The target is a TrkA domain protein, possibly a single domain of it: MSWPDTPEGASPEGRTGVLLVGTRGGDGPGEVLLRIRGGTETYRAYSEVPLPKGATVLVVEERPHRAVDVVAWTDPFPHS

The starting binder is a 79-residue minibinder: SERRRRMYRRYARFIRERMPPELRRRYQPQFDEFDRRMDALEEAEEAGEDAEAIDAETAELGREFGERMSDAMAAYAAA

Predicted complex (target, then binder):
């Protein structure tokens, strides 16, 4: 079973991922694992509120230097 | 703040894009209200109104919207 096509080199924005390291809100980033470009990559993750390790998040904005802003994500339509 | 509003607008967009058409139509008024309130907060900030209060209301609006969308998804899954 193949995934739907996504543009190669596509931005991390709009992707979901799982936190490998929790965020501290305004006190510092965590790390999020994203599926991107046919593989997985880790990004530093910033959020407005602390989010725990293992939380599912949505990337809402890319930052320089392999970092992203995330929000907690309750996926209404989980992917298989 | 402008950054907080941008993040929540993108969040709402990502939810809407993933909704089934029937659910999207059913909850369109909630998306319209969200946009209207975010626009009002943007206008207030541009007018020089209390930045701290605007930032707090932006956060509250984002939280309220997220709760509303969680409820909508739960109801849809149960149907």
């Amino acid at each position: 079973m193949s995934w739907p096509d996504t543009p190669e080199g596509a931005s991390p924005e709009g992707r979901t991922g799982v936190l490998l390291v929790g965020t501290r809100g305004g006190d510092g980033p965590g790390e999020v694992l994203l599926r991107i470009r046919g593989g997985t990559e880790t990004y530093r993750a910033y959020s407005e509120v602390p989010l725990p390790k293992g939380a599912t998040v949505l990337v809402v904005e890319e930052r320089p230097h392999r970092a992203v802003d995330v929000v907690a994500w309750t996926d209404p339509f989980p992917h298989s | 703040s402008e950054r907080r509003r941008r993040m929540y607008r993108r969040y709402a967009r990502f939810i809407r894009e993933r909704m089934p058409p029937e659910l999207r139509r059913r909850y369109q008024p909630q998306f319209d209200e969200f946009d209207r309130r975010m626009d009002a907060l943007e206008e207030a900030e541009e007018a020089g109104e209390d930045a701290e209060a605007i930032d707090a209301e932006t956060a509250e609006l984002g939280r309220e919207f997220g709760e509303r969308m969680s409820d909508a998804m739960a109801a849809y899954a149960a149907a």

The site on the target combines strands and loops. Its strands present a hydrophobic patch of Leu58, Val60 and Val71, along with Gly14 and the charged residues Glu61, Arg63 and Asp69. Its loops add the acidic Glu13 and Glu48 and the rings of Trp73, Pro76 and Phe77. The binder meets this surface mainly through helix 1, with further contacts from the following loop and helix 3.

All structures and effects described here are computed predictions and may not reflect real binding. Each step makes one substitution in the parent sequence, meaning the best design so far.

Step 1 is p.Tyr8Lys, in helix 1, where the tyrosine only grazes target Glu48. The predicted verdict on this variant is an impaired binder, so Tyr8 stays. The model cannot place the variant reliably on the target. A lysine near a glutamate might look attractive, and the tyrosine's marginal contact does not explain the loss.

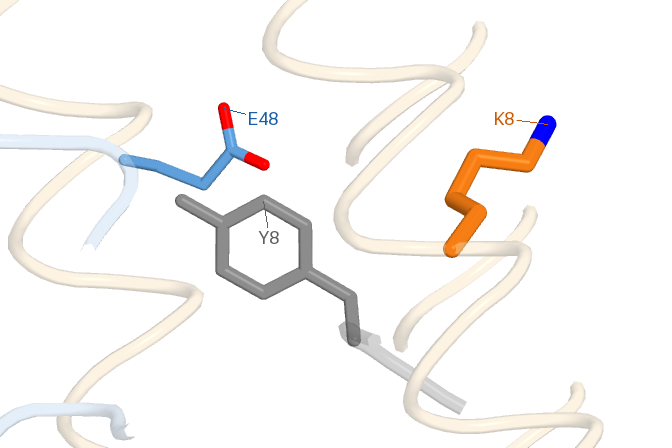
Close-up of p.Tyr8Lys, with the old side chain in gray, the new one in orange and target Glu48 in blue. The close-ups each come from a single predicted structure, whose polar contacts are dashed; some don't hold up in repeat predictions, and the text doesn't count them.

Step 2, p.Arg4Lys, replaces a helix 1 arginine that rests against target Glu48 and forms a salt bridge with it. Judged against the parent sequence, the substitution confers diminished predicted binding and is dropped. No dependable bound arrangement emerges. Since lysine keeps the charge, arginine's longer reach or its flat guanidinium group probably matters.

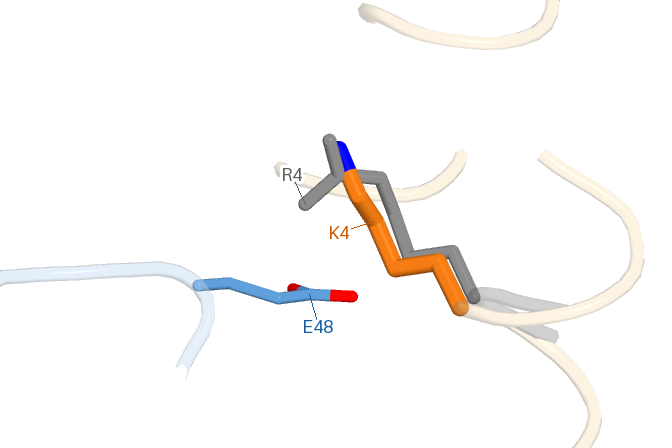
Close-up of p.Arg4Lys, overlaid on the parent's pose, with target Glu48.

Step 3 is p.Arg3Glu. This helix 1 arginine forms salt bridges with target Glu61 and Asp69, while lying near the like-charged target Arg63. Carrying glutamate, the binder is predicted to be impaired relative to the parent sequence, which is retained. Its placement is uncertain, but repulsion from the target's acids plausibly outweighs any attraction to Arg63.

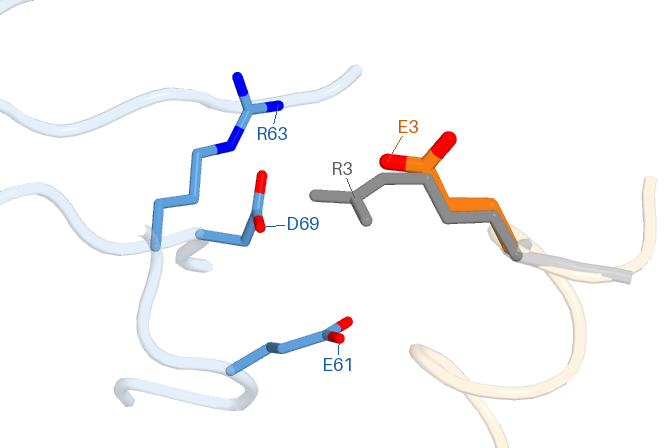
Close-up of p.Arg3Glu, overlaid on the parent's pose, with target Glu61, Arg63 and Asp69.

Step 4 is p.Arg10Tyr, also in helix 1. The arginine pairs with target Glu13, lies against target Val60 and hydrogen-bonds to that valine's backbone. In the model, tyrosine renders the binder less sticky toward the target, and it is not kept. The complex is too uncertain to show new contacts, though a rigid ring may be poorly shaped to reproduce the backbone bond.

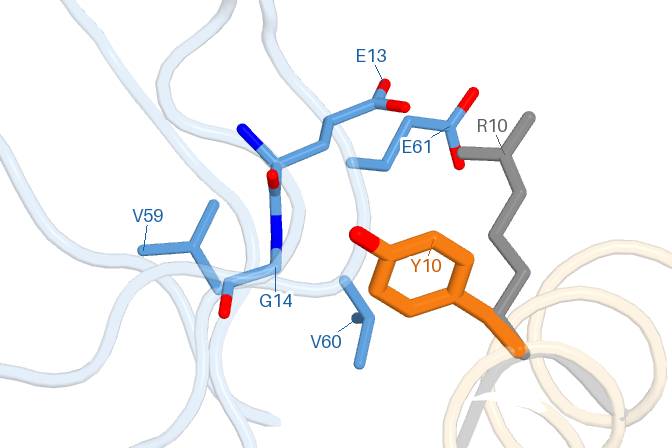
Close-up of p.Arg10Tyr, overlaid on the parent's pose, with target Glu13, Val60 and Glu61 among the residues drawn.

Step 5, p.Met73Phe, moves to helix 3, where the methionine leans on target Pro76 and Phe77. The computed verdict is an equivalent binder, and the parent sequence stands. The phenylalanine touches Pro76 but no longer Phe77, suggesting that an aromatic ring offers no better fit here than a flexible hydrophobic chain.

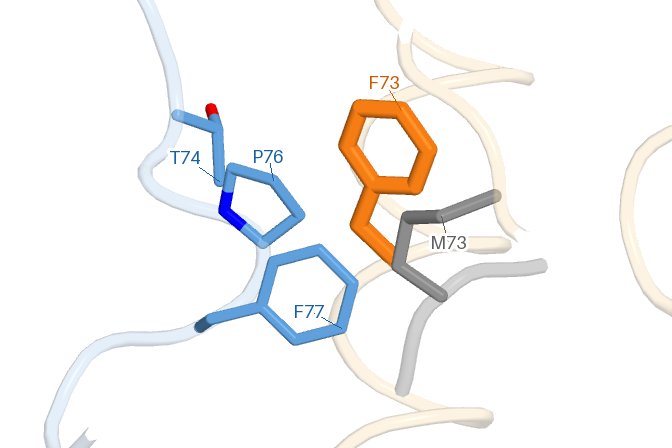
Close-up of p.Met73Phe with target Thr74, Pro76 and Phe77.

Step 6 is p.Arg18Ile. This helix 1 arginine hydrogen-bonds to the backbone of target Gly14 and lies against target Trp73. Compared with the parent sequence, isoleucine confers weaker predicted binding and is set aside. The model finds no convincing fit. Short and branched, the isoleucine side chain cannot make the hydrogen bond and may not reach far enough to cover the tryptophan.

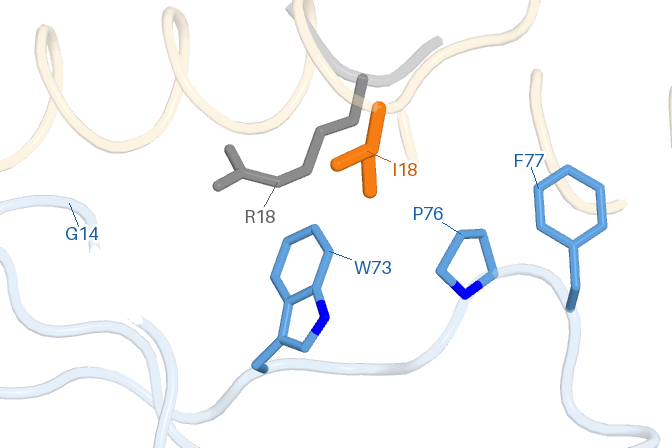
Close-up of p.Arg18Ile with target Gly14, Trp73, Pro76 and Phe77.

Step 7, p.Arg10Met, returns to the arginine that engages target Glu13 and Val60. With methionine, the binder is expected to bind less well than the parent sequence, so the change is discarded. Its contacts cannot be read with confidence. Methionine preserves a long, flexible chain but has no side-chain hydrogen-bond donor, which hints that packing alone is insufficient here.

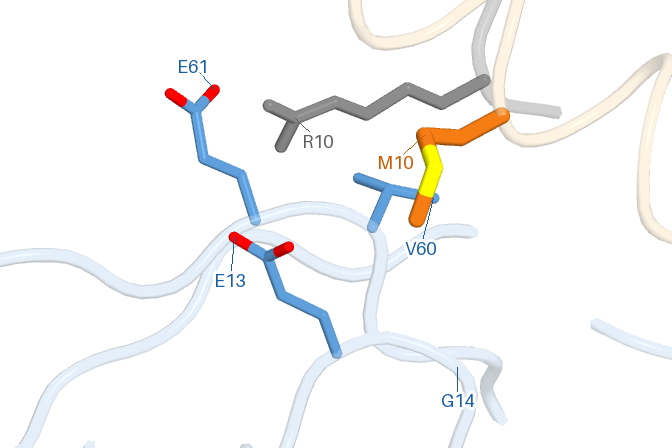
Close-up of p.Arg10Met with target Glu13, Gly14, Val60 and Glu61.

Step 8 is p.Arg3Tyr, at the arginine that bridges target Glu61 and Asp69. The substitution makes the modelled binder less sticky, and Arg3 remains. The variant has no well-defined position on the target. Tyrosine brings no negative charge, so losing the positive one may be enough to do harm.

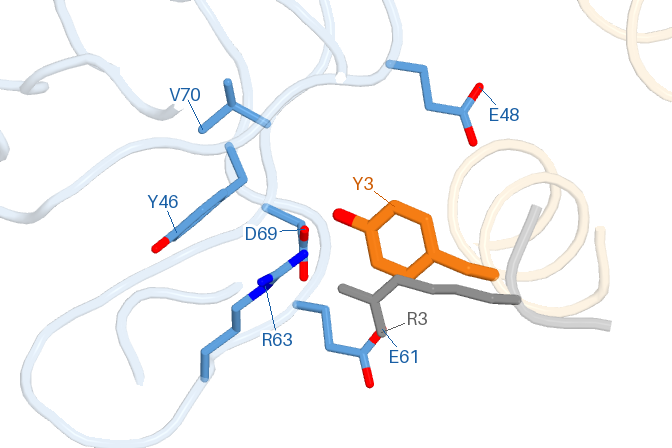
Close-up of p.Arg3Tyr, overlaid on the parent's pose, with target residues including Glu61, Arg63 and Asp69.

Step 9, p.Arg3Asp, puts a short acidic side chain in place of the same partner of target Glu61 and Asp69. The predicted verdict is an impaired binder, leaving the parent sequence as it is. No trustworthy complex results. Like glutamate, aspartate probably turns attraction to these carboxylates into repulsion.

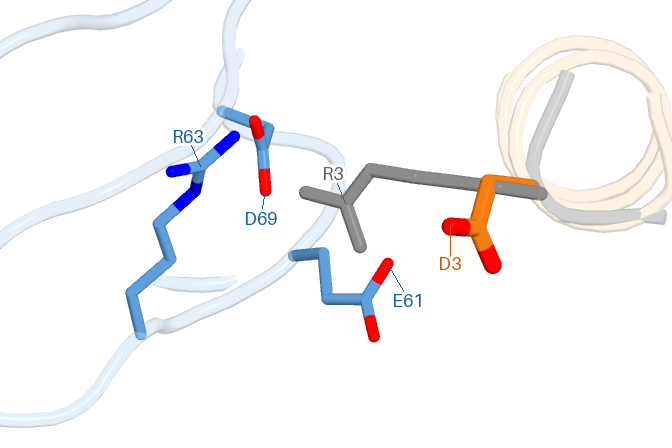
Close-up of p.Arg3Asp, overlaid on the parent's pose, with target Glu61, Arg63 and Asp69.

Step 10 is p.Arg10Asn, replacing the arginine that pairs with target Glu13 and bonds to the target backbone at Val60. Judged against the parent sequence, it confers improved predicted binding and is carried forward. Asparagine gives up the salt bridge and the packing against Val60, but keeps the backbone hydrogen bond. Meanwhile, binder Tyr11 gains contact with target Leu58 and Val60, and binder Phe14 with target Glu13. A compact amide may satisfy the backbone while letting neighbouring rings settle closer, a combination that neither tyrosine nor methionine is likely to offer.

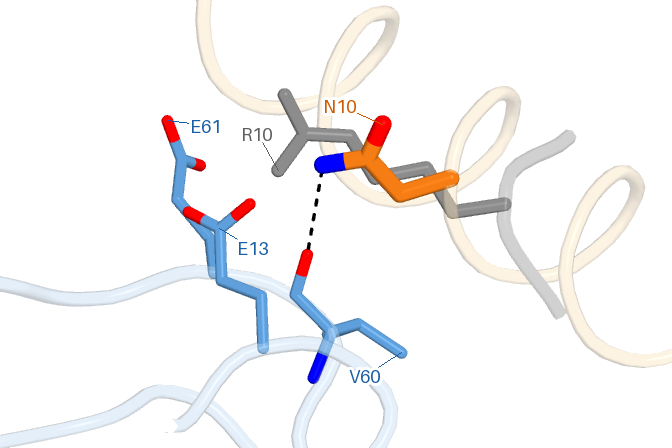
Close-up of p.Arg10Asn with target Glu13, Val60 and Glu61.

Step 11 is p.Arg3Lys. In the new parent sequence, Arg3 forms a salt bridge with target Asp69 and sits against target Arg63. Carrying lysine, the binder is essentially unchanged in predicted binding, so arginine is retained. Lysine pairs with target Glu61 and Asp69, still close to Arg63. Taken with the glutamate, tyrosine and aspartate variants, this suggests that positive charge is the main requirement at position 3.

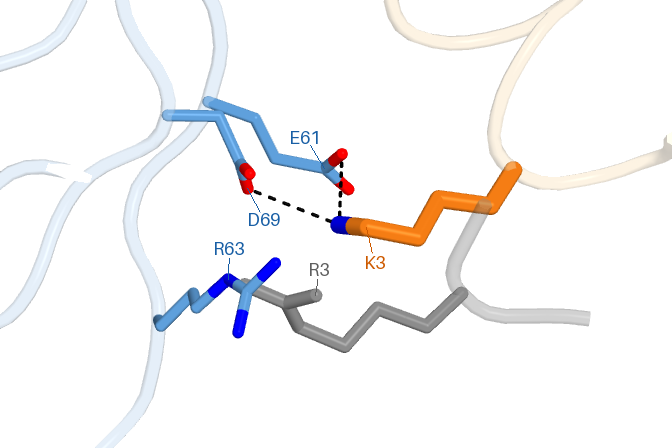
Close-up of p.Arg3Lys with target Glu61, Arg63 and Asp69.

Step 12, p.Arg18Tyr, revisits the arginine that contacts target Trp73 and the backbone of target Gly14. In the model, it renders the binder stickier, and Tyr18 joins the parent sequence. The backbone bond is lost, but the ring lies against target Trp73 and Pro76. Arginine and tyrosine both have an extended, flat surface that isoleucine lacks, and an aromatic one appears to suit these target rings best.

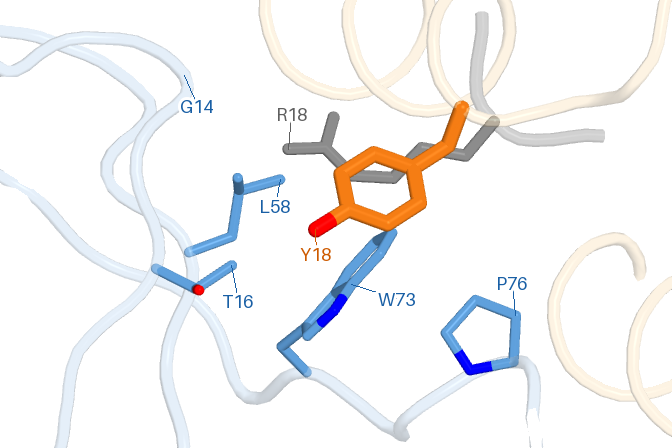
Close-up of p.Arg18Tyr with target Gly14, Thr16, Leu58, Trp73 and Pro76.

Step 13 is p.Ser70Gln, at a helix 3 serine with no lasting contact with the target. The computed verdict is an improved binder, and the substitution is kept. Glutamine hydrogen-bonds to the backbone of target Ala72 and Thr74 and rests against target Trp73. Its extra length probably carries a polar group across a gap that serine cannot span.

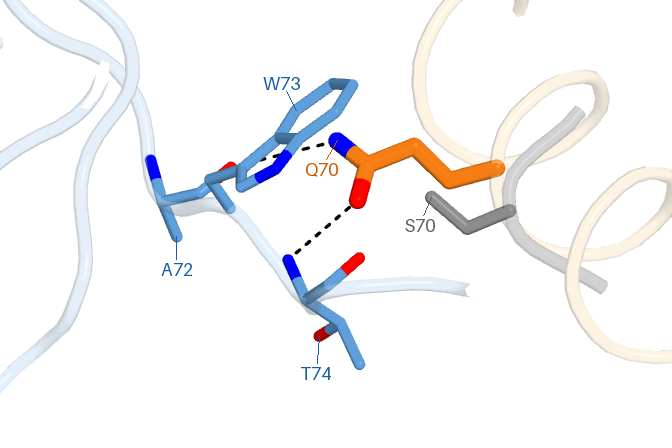
Close-up of p.Ser70Gln with target Ala72, Trp73 and Thr74.

Step 14, p.Ala59Ser, alters a helix 3 alanine that just brushes target Glu48. Set against the parent sequence, it confers stronger predicted binding and is adopted. The serine hydrogen-bonds to Glu48. The likely benefit is a donor for a nearby carboxylate, supplied with very little added bulk.

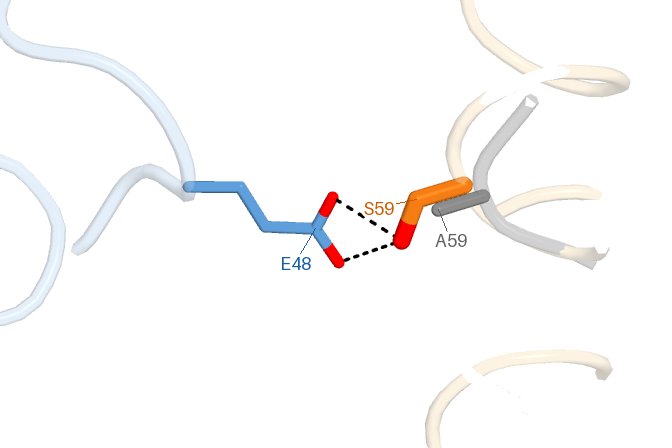
Close-up of p.Ala59Ser with target Glu48.

Step 15 is p.Ile15Leu, where the helix 1 isoleucine touches target Trp73. With leucine, the binder is expected to bind about as well as the parent sequence, and Ile15 stays. Leucine meets the same tryptophan, so this hydrophobic contact seems tolerant of where the side chain branches.

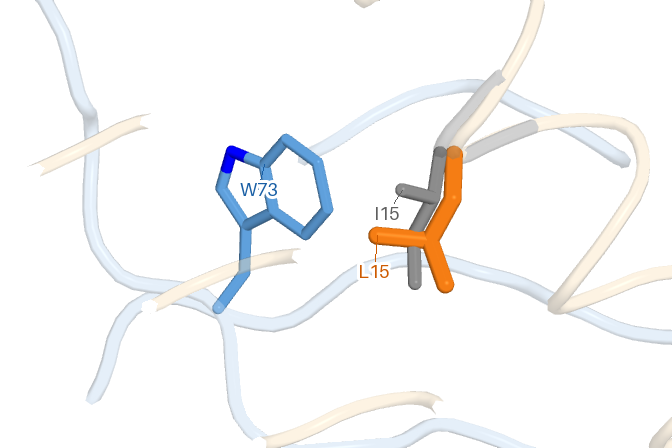
Close-up of p.Ile15Leu with target Trp73.

Step 16, p.Arg6Tyr, replaces a helix 1 arginine that lies along target Glu61 and forms a salt bridge with it. The substitution leaves the modelled binder less sticky and is rejected. Tyrosine still touches Glu61, and binder Arg3 gains packing there too, but the salt bridge from position 6 is gone. Surface contact apparently does not make up for the lost charge pairing.

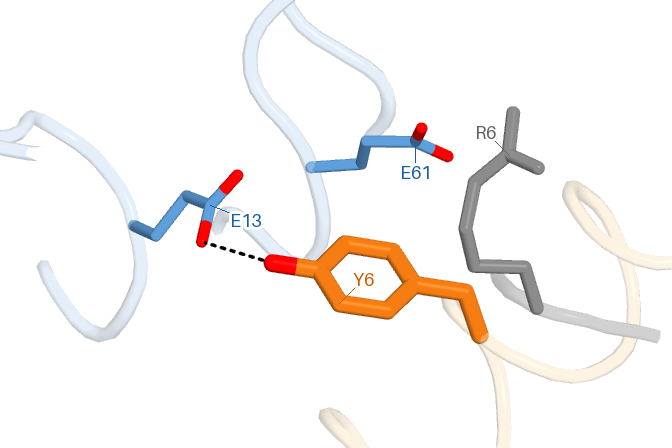
Close-up of p.Arg6Tyr with target Glu13 and Glu61.

The best design overall carries p.Arg10Asn, p.Arg18Tyr, p.Ala59Ser and p.Ser70Gln, and is predicted to bind far better than the starting binder. Its sequence is: SERRRRMYRNYARFIREYMPPELRRRYQPQFDEFDRRMDALEEAEEAGEDAEAIDAETSELGREFGERMQDAMAAYAAA

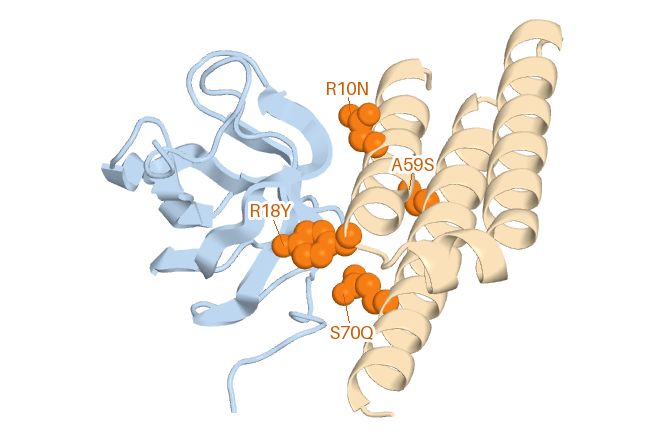
The whole final complex, with the target in pale blue, the binder in pale orange and the side chains that differ from the start as orange spheres.

The interface of this design is modelled with confidence. Opposite the target's Glu48, Glu61 and Asp69, the predictions favor positive charge at the start of binder helix 1. That means arginine or lysine at position 3 for Glu61 and Asp69, arginine at position 4 for Glu48, and arginine at position 6 for Glu61. Target Glu48 also takes hydrogen bonds from binder Tyr8 and Ser59 and a salt bridge from the binder's own Arg63.

Over the nonpolar surfaces, the predictions favor hydrophobic and aromatic side chains. Binder Met7, Tyr11 and Phe14, none of them varied here, cover the patch formed by target Leu58, Val60 and Val71. Binder Ile15, Tyr18 and Met73 gather around target Trp73, with leucine tolerated at position 15 and phenylalanine at position 73. In this complex, target Pro76 is met by binder Met73, and target Phe77 by binder Pro20 and Ala77. Exposed target backbone appears best served by amides of suitable length: binder Asn10 for Val60, and binder Gln70 for Ala72 and Thr74.

The predictions argue against an acid or tyrosine at binder position 3, lysine at 4 or 8, tyrosine at 6, tyrosine or methionine at 10, and isoleucine at 18. They favor keeping the charge pairs at the start of helix 1, while further along that helix a compact amide at position 10 and an aromatic ring at position 18 suit the target better than arginine does.